# Substitutions in a nanobody against STN1

The target was CST complex subunit STN1 from asterids.

Target sequence: MPLSRAEALGVVASRELKPDKFLKFIIDDGTGCITCILWLNQLHSPYFSRRNPSDVRLIANMATSFASQIQLGVVVRVRGRITAYRGPLQITVSDVVVERDPNVEILHWLECIKLAHFPD

Starting nanobody, with residues numbered sequentially along each chain shown: QVQLQESGGGLVQAGGSLTLSCAVSGLISSITIMGWFRQAPGKEREFVAAILRSNDNTYYTDSVKGRFTISRDNAKNTVFLQMNSLKPEDTAVYYCAAAERPDLFGIVDSSSYDYWGQGTQVTVSS

The two are predicted to dock like this:
Amino acid sequence: MPLSRAEALGVVASRELKPDKFLKFIIDDGTGCITCILWLNQLHSPYFSRRNPSDVRLIANMATSFASQIQLGVVVRVRGRITAYRGPLQITVSDVVVERDPNVEILHWLECIKLAHFPD
Amino acid sequence: QVQLQESGGGLVQAGGSLTLSCAVSGLISSITIMGWFRQAPGKEREFVAAILRSNDNTYYTDSVKGRFTISRDNAKNTVFLQMNSLKPEDTAVYYCAAAERPDLFGIVDSSSYDYWGQGTQVTVSS
């Protein structure tokens, strides 16, 4: 399946943490819920076992930092790949920014309304 | 399309410093991340440092952290690698690289970068 990239902005509505495995969470973007997965298994995964240990540590540290920022009720902007492994479509996370400006959520909601009224 | 040209390499004694520059031209607005890689003789190319254009966040491999600094100058479209406290182990050809849409976790992978310079030799003598 070809991978495509996606960006989403919304409120973290649920989260399920499996330490050293993943953080699965749902964000509510005003039009629906988007399932996201952030992998946390870099230090223990066979997928990374042949890589430079310094590189793997850097990736693992970035993932841990993202996981600590993704808390219930926080507005986050998530980027990643759209994946469909054994279930509904989800974003496999590669970048997270916490949005602290309350107007960002309002502007995102307004953009969703514009898209619903003026679909291209 | 983007073109990258490195400069500033050379011979330096251990403990010394060098500044590498990477001039960037072409469709610069398409680039989200700039990085430096290096390749010593007989070894694989390895990640050194990267900088995100959106917020100037920087990332470094462990062996250069605290000694090397990546930075950029938007006015001149130039990326720099300041290398201090150089060691013979830093001897390598240094490459500037750029990516349009990298997976951030792929920041350490040379295959994630779309554009490359020709390389500049850095030799650190003891």
């Amino acid at each position: 399946m070809p991978l495509s990239r996606a960006e989403a902005l919304g409120v973290v509505a649920s989260r399920e943490l499996k330490p050293d495995k993943f953080l699965k969470f749902i964000i509510d973007d005003g039009t629906g819920c988007i399932t996201c997965i952030l992998w946390l298994n870099q230090l223990h995964s066979p997928y990374f076992s042949r890589r430079n240990p310094s590189d793997v540590r850097l990736i693992a540290n970035m993932a841990t930092s993202f996981a600590s920022q993704i808390q219930l009720g926080v507005v986050v902007r998530v980027r990643g790949r759209i994946t469909a492994y054994r279930g509904p479509l989800q974003i496999t996370v590669s970048d997270v920014v916490v949005e602290r400006d309350p107007n960002v959520e309002i502007l995102h909601w307004l953009e969703c309304i514009k898209l619903a009224h003026f679909p291209d | 399309q983007v073109q990258l040209q490195e400069s500033g390499g050379g011979l330096v004694q251990a403990g010394g410093s060098l500044t590498l520059s990477c001039a960037v031209s072409g469709l610069i607005s398409s680039i989200t991340i700039m990085g430096w890689f290096r390749q010593a003789p007989g070894k694989e190319r390895e990640f050194v440092a990267a900088i995100l254009r959106s917020n100037d966040n920087t990332y470094y491999t462990d062996s250069v952290k605290g000694r090397f600094t990546i930075s950029r100058d938007n006015a001149k479209n130039t990326v720099f690698l300041q290398m201090n406290s150089l060691k013979p182990e830093d001897t390598a050809v240094y490459y500037c690289a750029a990516a349009e849409r990298p997976d951030l976790f792929g920041i350490v992978d040379s295959s994630s970068y779309d554009y490359w310079g020709q390389g500049t030799q850095v030799t650190v003598s003891s």

All structures and binding effects here were computed, and would need experiments to confirm them.

Step 1. The predicted effect of Ser54Arg on affinity was beneficial. In the binder's CDR2, Ser54 had made no steady contact with the target. Arginine formed a salt bridge with target Asp95 and packed against Val97, although it also came near the like charge of target Arg79. Binder Pro102 gained a contact with that same arginine. The long, positive side chain probably helped by reaching an acidic partner that serine could not, and it was carried forward.

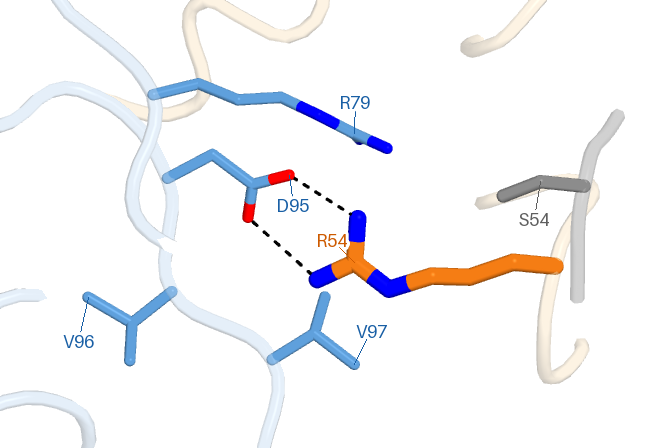
Ser54Arg beside target Arg79, Asp95 and Val97, with the old side chain gray, the new one orange and target residues blue. These views use one predicted model apiece and draw its polar contacts as dashes; the text follows the consensus of the predictions, so the two can differ.

Step 2. The Arg101Tyr + Leu104Asn + Phe105Tyr variant, built from the best design so far, was predicted to be much the weaker binder. In CDR3, Leu104 had touched target Met62, Phe66 and Asp95 and shared a backbone hydrogen bond with Ser94, whereas asparagine only grazed the surface. Tyr105 left the largely hydrophobic patch around target Leu38, Ile59 and Ala63 for Trp39, Asn41, Gln42 and Phe48. Binder Tyr101 added a contact with target Arg79, and the pose shifted. Lost nonpolar packing was a plausible cause, though no single substitution could be blamed.

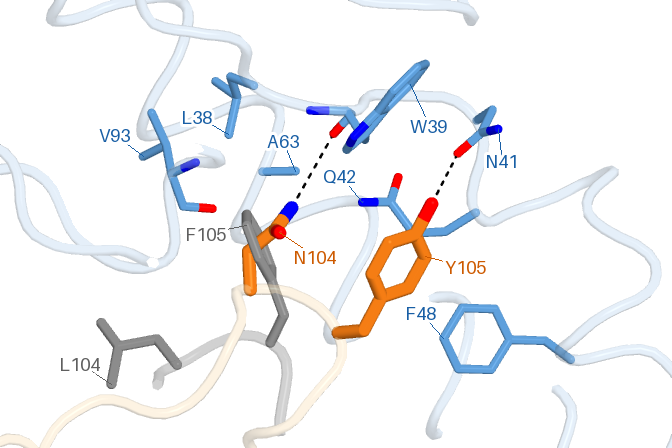
Phe105Tyr and Leu104Asn with target Leu38, Trp39, Asn41, Gln42 and Phe48.

Step 3. By the model's reckoning, Pro102Val in CDR3 gave a weaker binder than the best design so far. Proline had rested against target Arg79, while valine lay against Asp95. Nearby, binder Leu104 lost its contact with target Asp95, and binder Phe105 lost target Phe66. The loop's packing had changed, but these contacts alone did not explain the result.

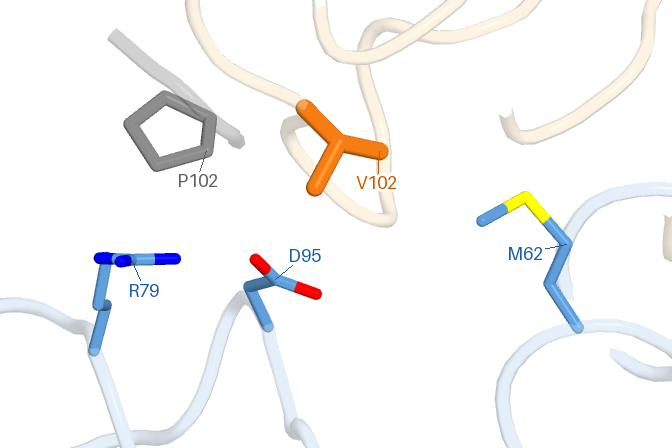
Pro102Val with target Met62, Arg79 and Asp95.

Step 4. Arg54Ile was assessed, and the verdict was a large predicted loss. Isoleucine preserved the CDR2 contact with target Val97 but could not form the salt bridge with Asp95. The pose shifted, separating binder Pro102 from target Arg79 and binder Phe105 from target Phe66. Hydrophobic contact with the valine was apparently not enough to replace what arginine supplied.

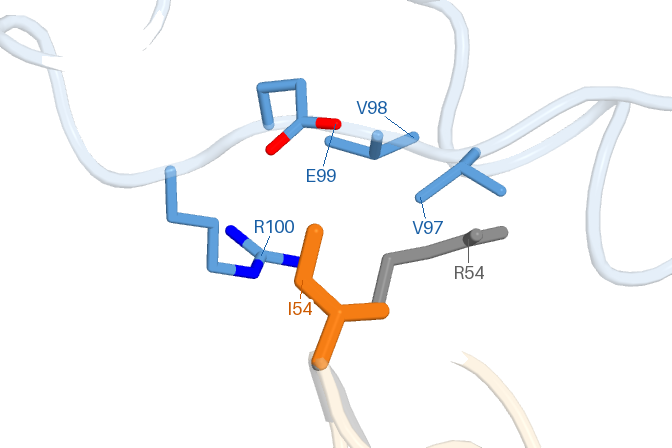
Arg54Ile near target Val97, Val98, Glu99 and Arg100, with the old binder laid onto the new pose.

Step 5. With Tyr59Phe + Arg101Lys + Leu104Ser, the computed interface was worse than that of the best design so far. In CDR2, Phe59 retained tyrosine's packing against target Leu58 and Met62. In CDR3, Lys101 lost the contact with target Arg5. Binder Ser104 kept target Phe66 and the backbone bond to Ser94, and hydrogen-bonded to Asp95, but no longer reached Met62. The new polar bond may not have repaid the lost packing, although the three effects could not be separated.

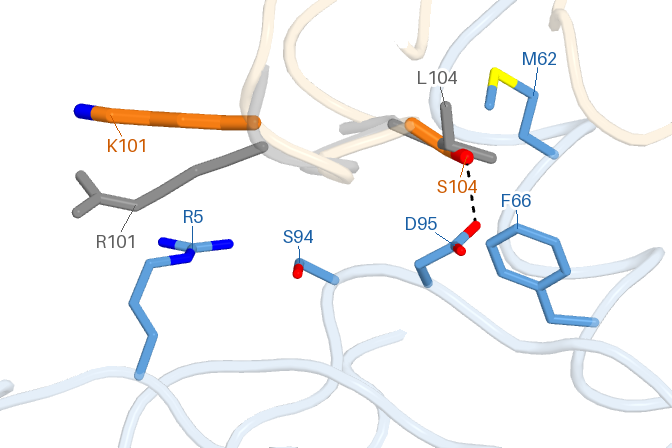
Leu104Ser and Arg101Lys with target Arg5, Met62, Phe66, Ser94 and Asp95.

Step 6. The modelled effect of Arg54His on affinity was strongly detrimental. Histidine packed against target Arg79 and Val97 and hydrogen-bonded to Arg79, while binder Asp103 gained a salt bridge with target Arg81. However, the bridge to target Asp95 disappeared, as did the contact between binder Phe105 and target Phe66. Being shorter and mostly uncharged, histidine was probably a poor stand-in for arginine opposite an acid.

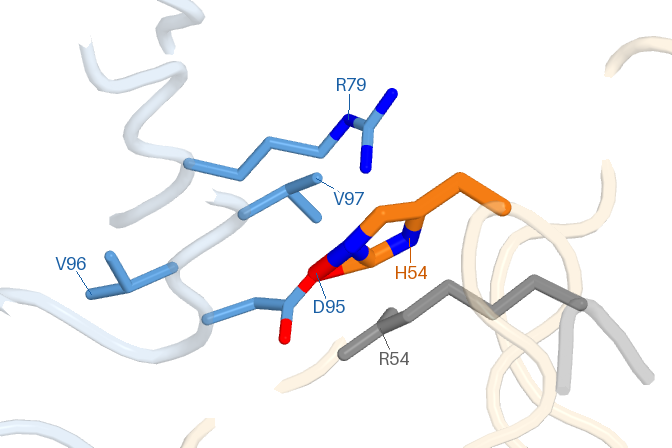
Arg54His with target Arg79, Asp95, Val96 and Val97.

Step 7. Built from the best design so far, the Arg54Tyr variant was expected to bind far more weakly. The aromatic ring lay against target Arg79 and Val97, again without a salt bridge to Asp95. Aliphatic, imidazole and phenolic side chains had now all kept the valine contact and all fared much worse, suggesting that the charge pair was what made binder Arg54 valuable.

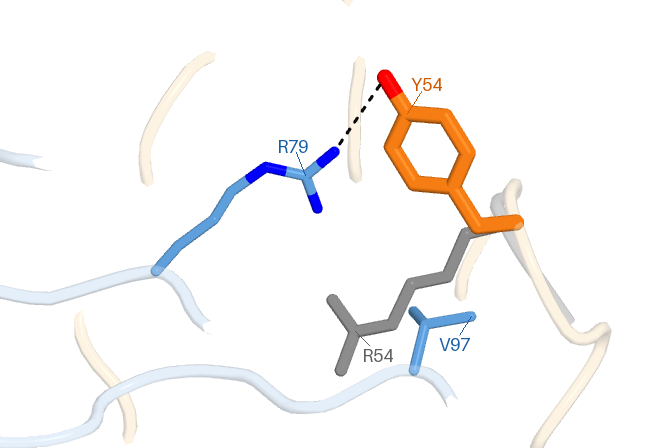
Arg54Tyr near target Arg79 and Val97, with the old binder laid onto the new pose.

Step 8. The model judged Tyr59Arg + Leu104Lys + Asp109Thr a far weaker binder than the best design so far. It could not place the variant reliably, so the new contacts were unknown. Previously, binder Tyr59 and Leu104 had covered target Leu58, Met62 and Phe66, and Asp109 in CDR3 had paired with target Arg51. Putting two positive charges against a nonpolar helix face while removing a salt bridge could have done harm in several ways.

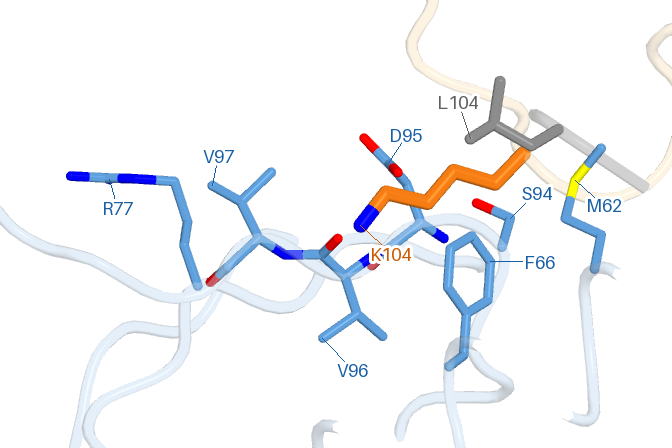
Leu104Lys near target Met62, Phe66, Ser94 and Asp95, with the variant laid onto the earlier design's pose.

Step 9. For Pro102Phe, the computed verdict was a gain. This CDR3 position exchanged its contact with target Arg79 for packing against Phe66 and Asp95. Its neighbours adjusted: binder Leu104 traded target Met62 and Asp95 for Ala63 and Ser94, and binder Phe105 traded target Phe66 for Gln42. The large ring reached the target's Phe66, which valine had not, and this may have explained their different outcomes. Phe102 joined Arg54 in the best design so far.

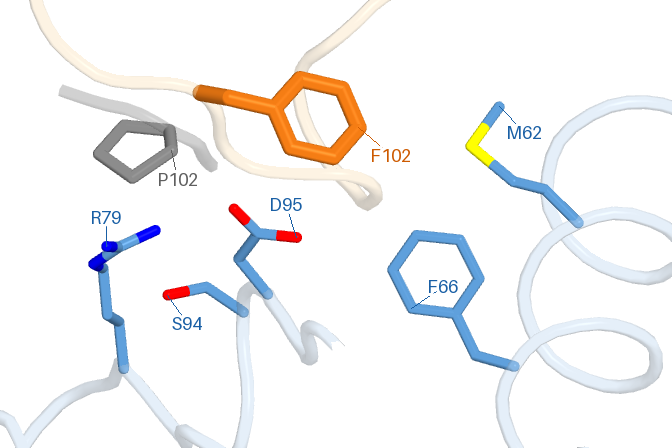
Pro102Phe with target Met62, Phe66, Arg79 and Asp95.

Step 10. The interface predicted for Arg101Tyr was far worse than that of the best design so far. In CDR3, arginine had packed against target Arg5 despite their like charges. Tyrosine kept that contact and removed the repulsion, yet binder Phe105 lost its packing against target Leu38 and Ala63. The contacts at position 101 did not explain the loss, though the arginine may have helped to hold the loop in shape.

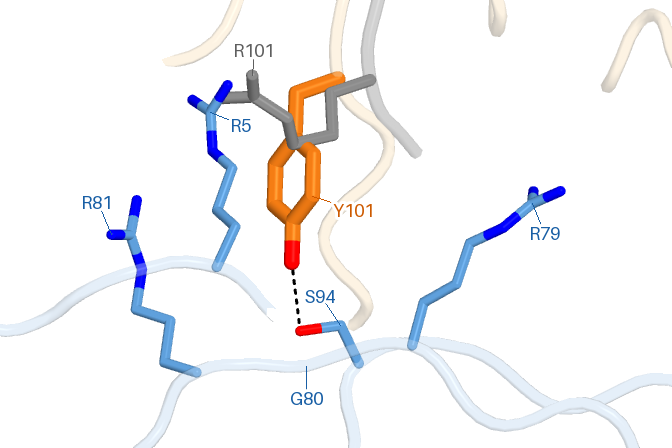
Arg101Tyr with target Arg5, Arg79, Arg81 and Ser94.

Step 11. The expected effect of Arg101Gly + Leu104Thr + Ile107Lys on affinity was severely detrimental, and no dependable pose emerged. These three CDR3 positions had touched, respectively, target Arg5, the patch of Ala63, Phe66 and Ser94, and Met62. Glycine could have loosened the loop, threonine offered less nonpolar surface, and lysine brought charge to a hydrophobic contact. Any of them might have contributed.

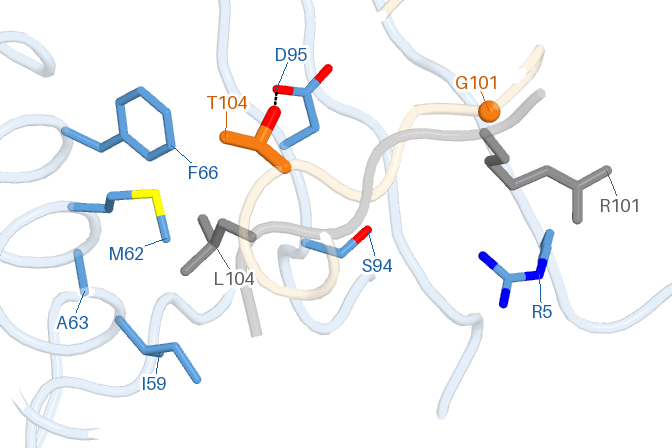
Leu104Thr and Arg101Gly with target Arg5, Met62, Ala63, Phe66 and Ser94.

Step 12. The Leu104Glu variant was made from the best design so far and was modelled as much the weaker binder. Its position on the target could not be established. Leucine had sat against target Ala63, Phe66 and Ser94, where a carboxylate would probably have had to shed water with little compensation. This single substitution showed that a change at binder position 104 was enough to upset the predicted complex.

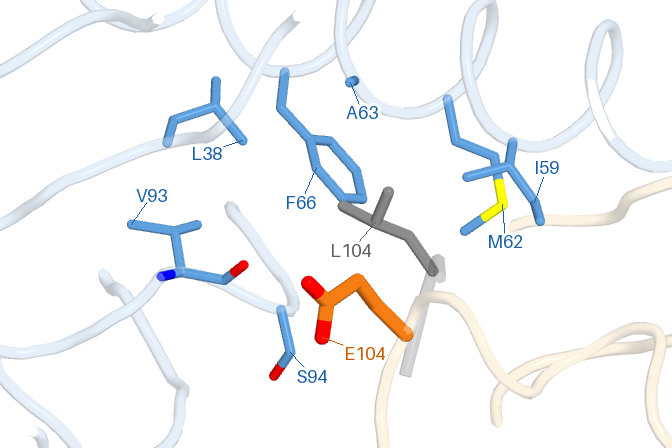
Leu104Glu with target Met62, Ala63, Phe66 and Ser94.

Step 13. By the model's estimate, Ile33Leu + Leu104Ile + Ile107Leu bound more strongly than the best design so far. Position 33 in CDR1 made no steady target contact before or after. In CDR3, Ile104 kept target Ala63, Phe66 and the backbone bond to Ser94 while adding Met62, and Leu107 reached target Leu58 as well as Met62. Binder Phe105 gained target Ser94, although binder Phe102 lost target Phe66. Reshaping side chains while keeping them hydrophobic seemed to improve the fit, and all three substitutions were carried forward together.

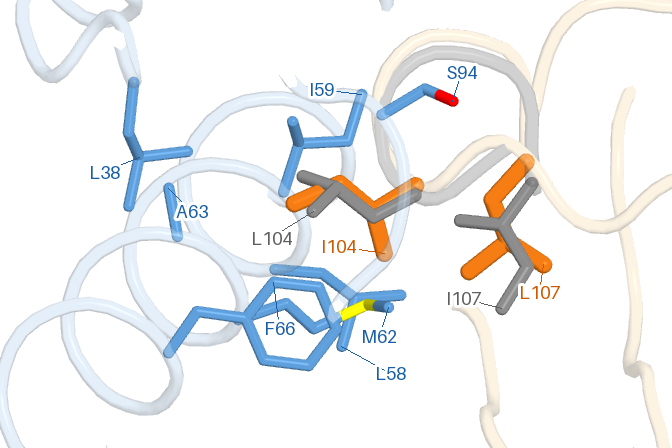
Leu104Ile and Ile107Leu with target Leu58, Met62, Ala63, Phe66 and Ser94.

Step 14. Ile104Leu was evaluated, and the verdict was a predicted loss. Restoring leucine preserved the contacts with target Ala63 and Phe66 and the backbone bond to Ser94, but gave up Met62. Binder Phe105 also lost target Ser94. This reversal isolated one part of the previous step: in this background isoleucine was preferred, perhaps because its branching suited the helix surface better.

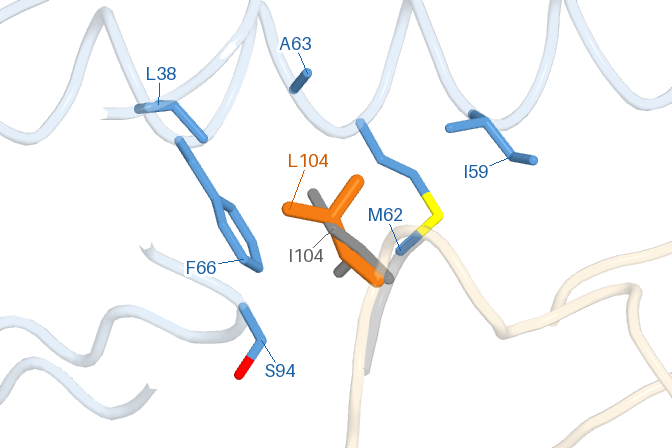
Ile104Leu with target Met62, Ala63, Phe66 and Ser94.

Step 15. For Ile104Pro, the modelled interaction with the target was far worse than that of the best design so far, with no trustworthy pose. Isoleucine had combined nonpolar packing with a backbone hydrogen bond to target Ser94. Proline, lacking an amide hydrogen and restricting the backbone, may have disrupted that bond or the shape of CDR3.

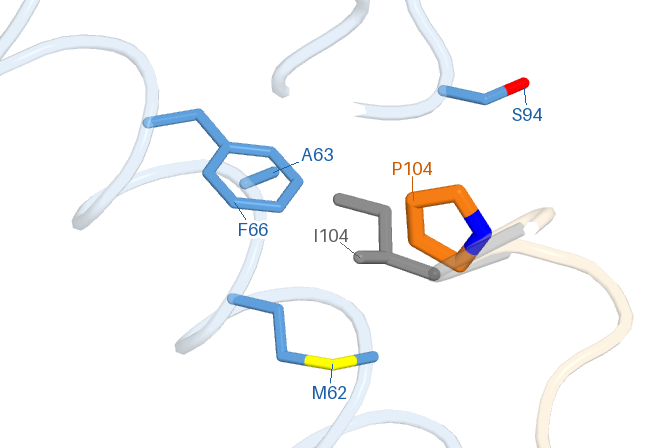
Ile104Pro with target Met62, Ala63, Phe66 and Ser94.

Step 16. The computed effect of Ile104Arg on affinity was strongly detrimental. Arginine retained the contacts with target Met62, Ala63, Phe66 and Ser94, and even added a hydrogen bond to the backbone of Trp39. However, binder Phe105 lost target Leu38 and Ala63, and the framework's Thr61 switched its hydrogen bond from target Asp55 to target Ser54. Fitting a long, charged side chain into this nonpolar patch probably cost more than the new bonds returned.

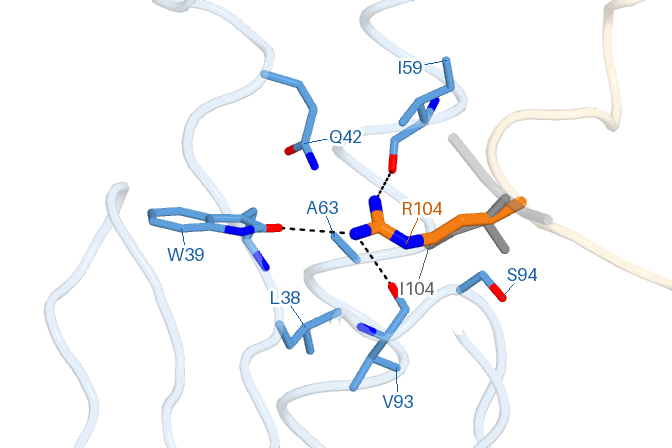
Ile104Arg with target Leu38, Trp39, Ala63 and Ser94.

Step 17. The Tyr59Arg + Arg101Val + Asp109Glu variant, built from the best design so far, was predicted to bind far more weakly. Each position kept its partners: binder Arg59 lay against target Leu58 and Met62, binder Val101 touched target Arg5, and binder Glu109 formed the salt bridge with target Arg51. Elsewhere, binder Phe105 lost target Phe48 and Ser94, and binder Leu107 lost target Leu58. Charge beside the hydrophobic helix or altered loop support might have mattered, but the contacts did not single out a cause.

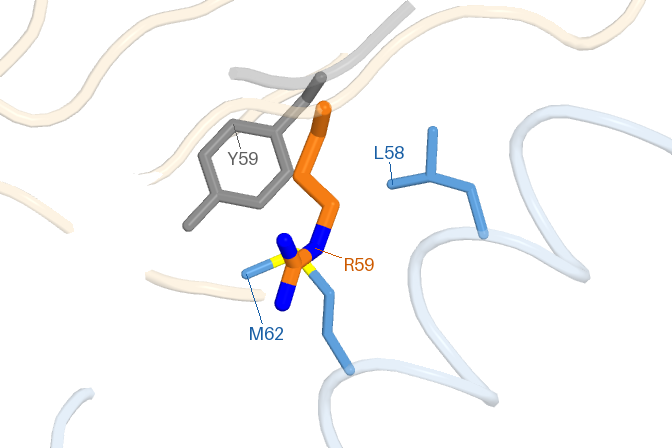
Tyr59Arg with target Leu58 and Met62.

The best design overall came from step 13 and carried Ile33Leu + Ser54Arg + Pro102Phe + Leu104Ile + Ile107Leu. It had a confidently modelled interface and was predicted to bind far better than the starting nanobody.

Final sequence: QVQLQESGGGLVQAGGSLTLSCAVSGLISSITLMGWFRQAPGKEREFVAAILRRNDNTYYTDSVKGRFTISRDNAKNTVFLQMNSLKPEDTAVYYCAAAERFDIFGLVDSSSYDYWGQGTQVTVSS

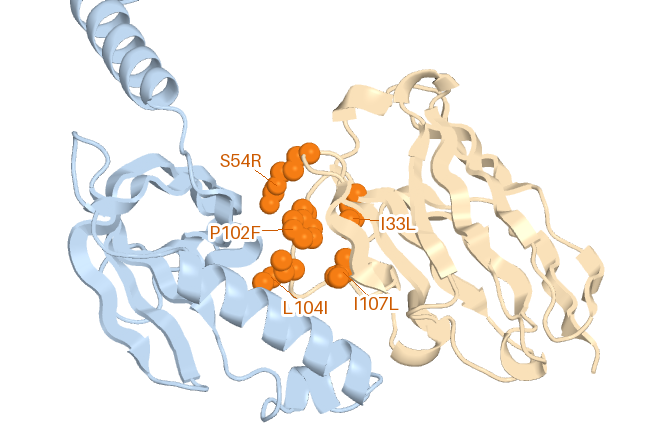
The whole final complex, with the target pale blue, the binder pale orange and side chains that differ from the start shown as orange spheres.

The predictions favored a binder that covered the target's helix face at Leu58, Ile59, Met62, Ala63 and Phe66 with hydrophobic side chains. Binder Ile104 was central, combining that packing with a backbone bond to target Ser94. Binder Phe105 extended the contact to target Leu38 and Phe48, while binder Tyr59 and Leu107 covered target Leu58 and Met62. At binder position 102, a large aromatic ring did better than proline or valine.

Around this core, the predictions favored binder Arg54 opposite target Asp95, and arginine over tyrosine at binder position 101 despite the nearby target Arg5. Binder Asp109 supplied a salt bridge to target Arg51, although it was never changed alone, and neither were binder positions 33, 59, 105 and 107. The changes to avoid were charge or proline at position 104 and loss of the arginine at position 54. Combinations that made the hydrophobic core more polar also fared poorly, even when they added hydrogen bonds.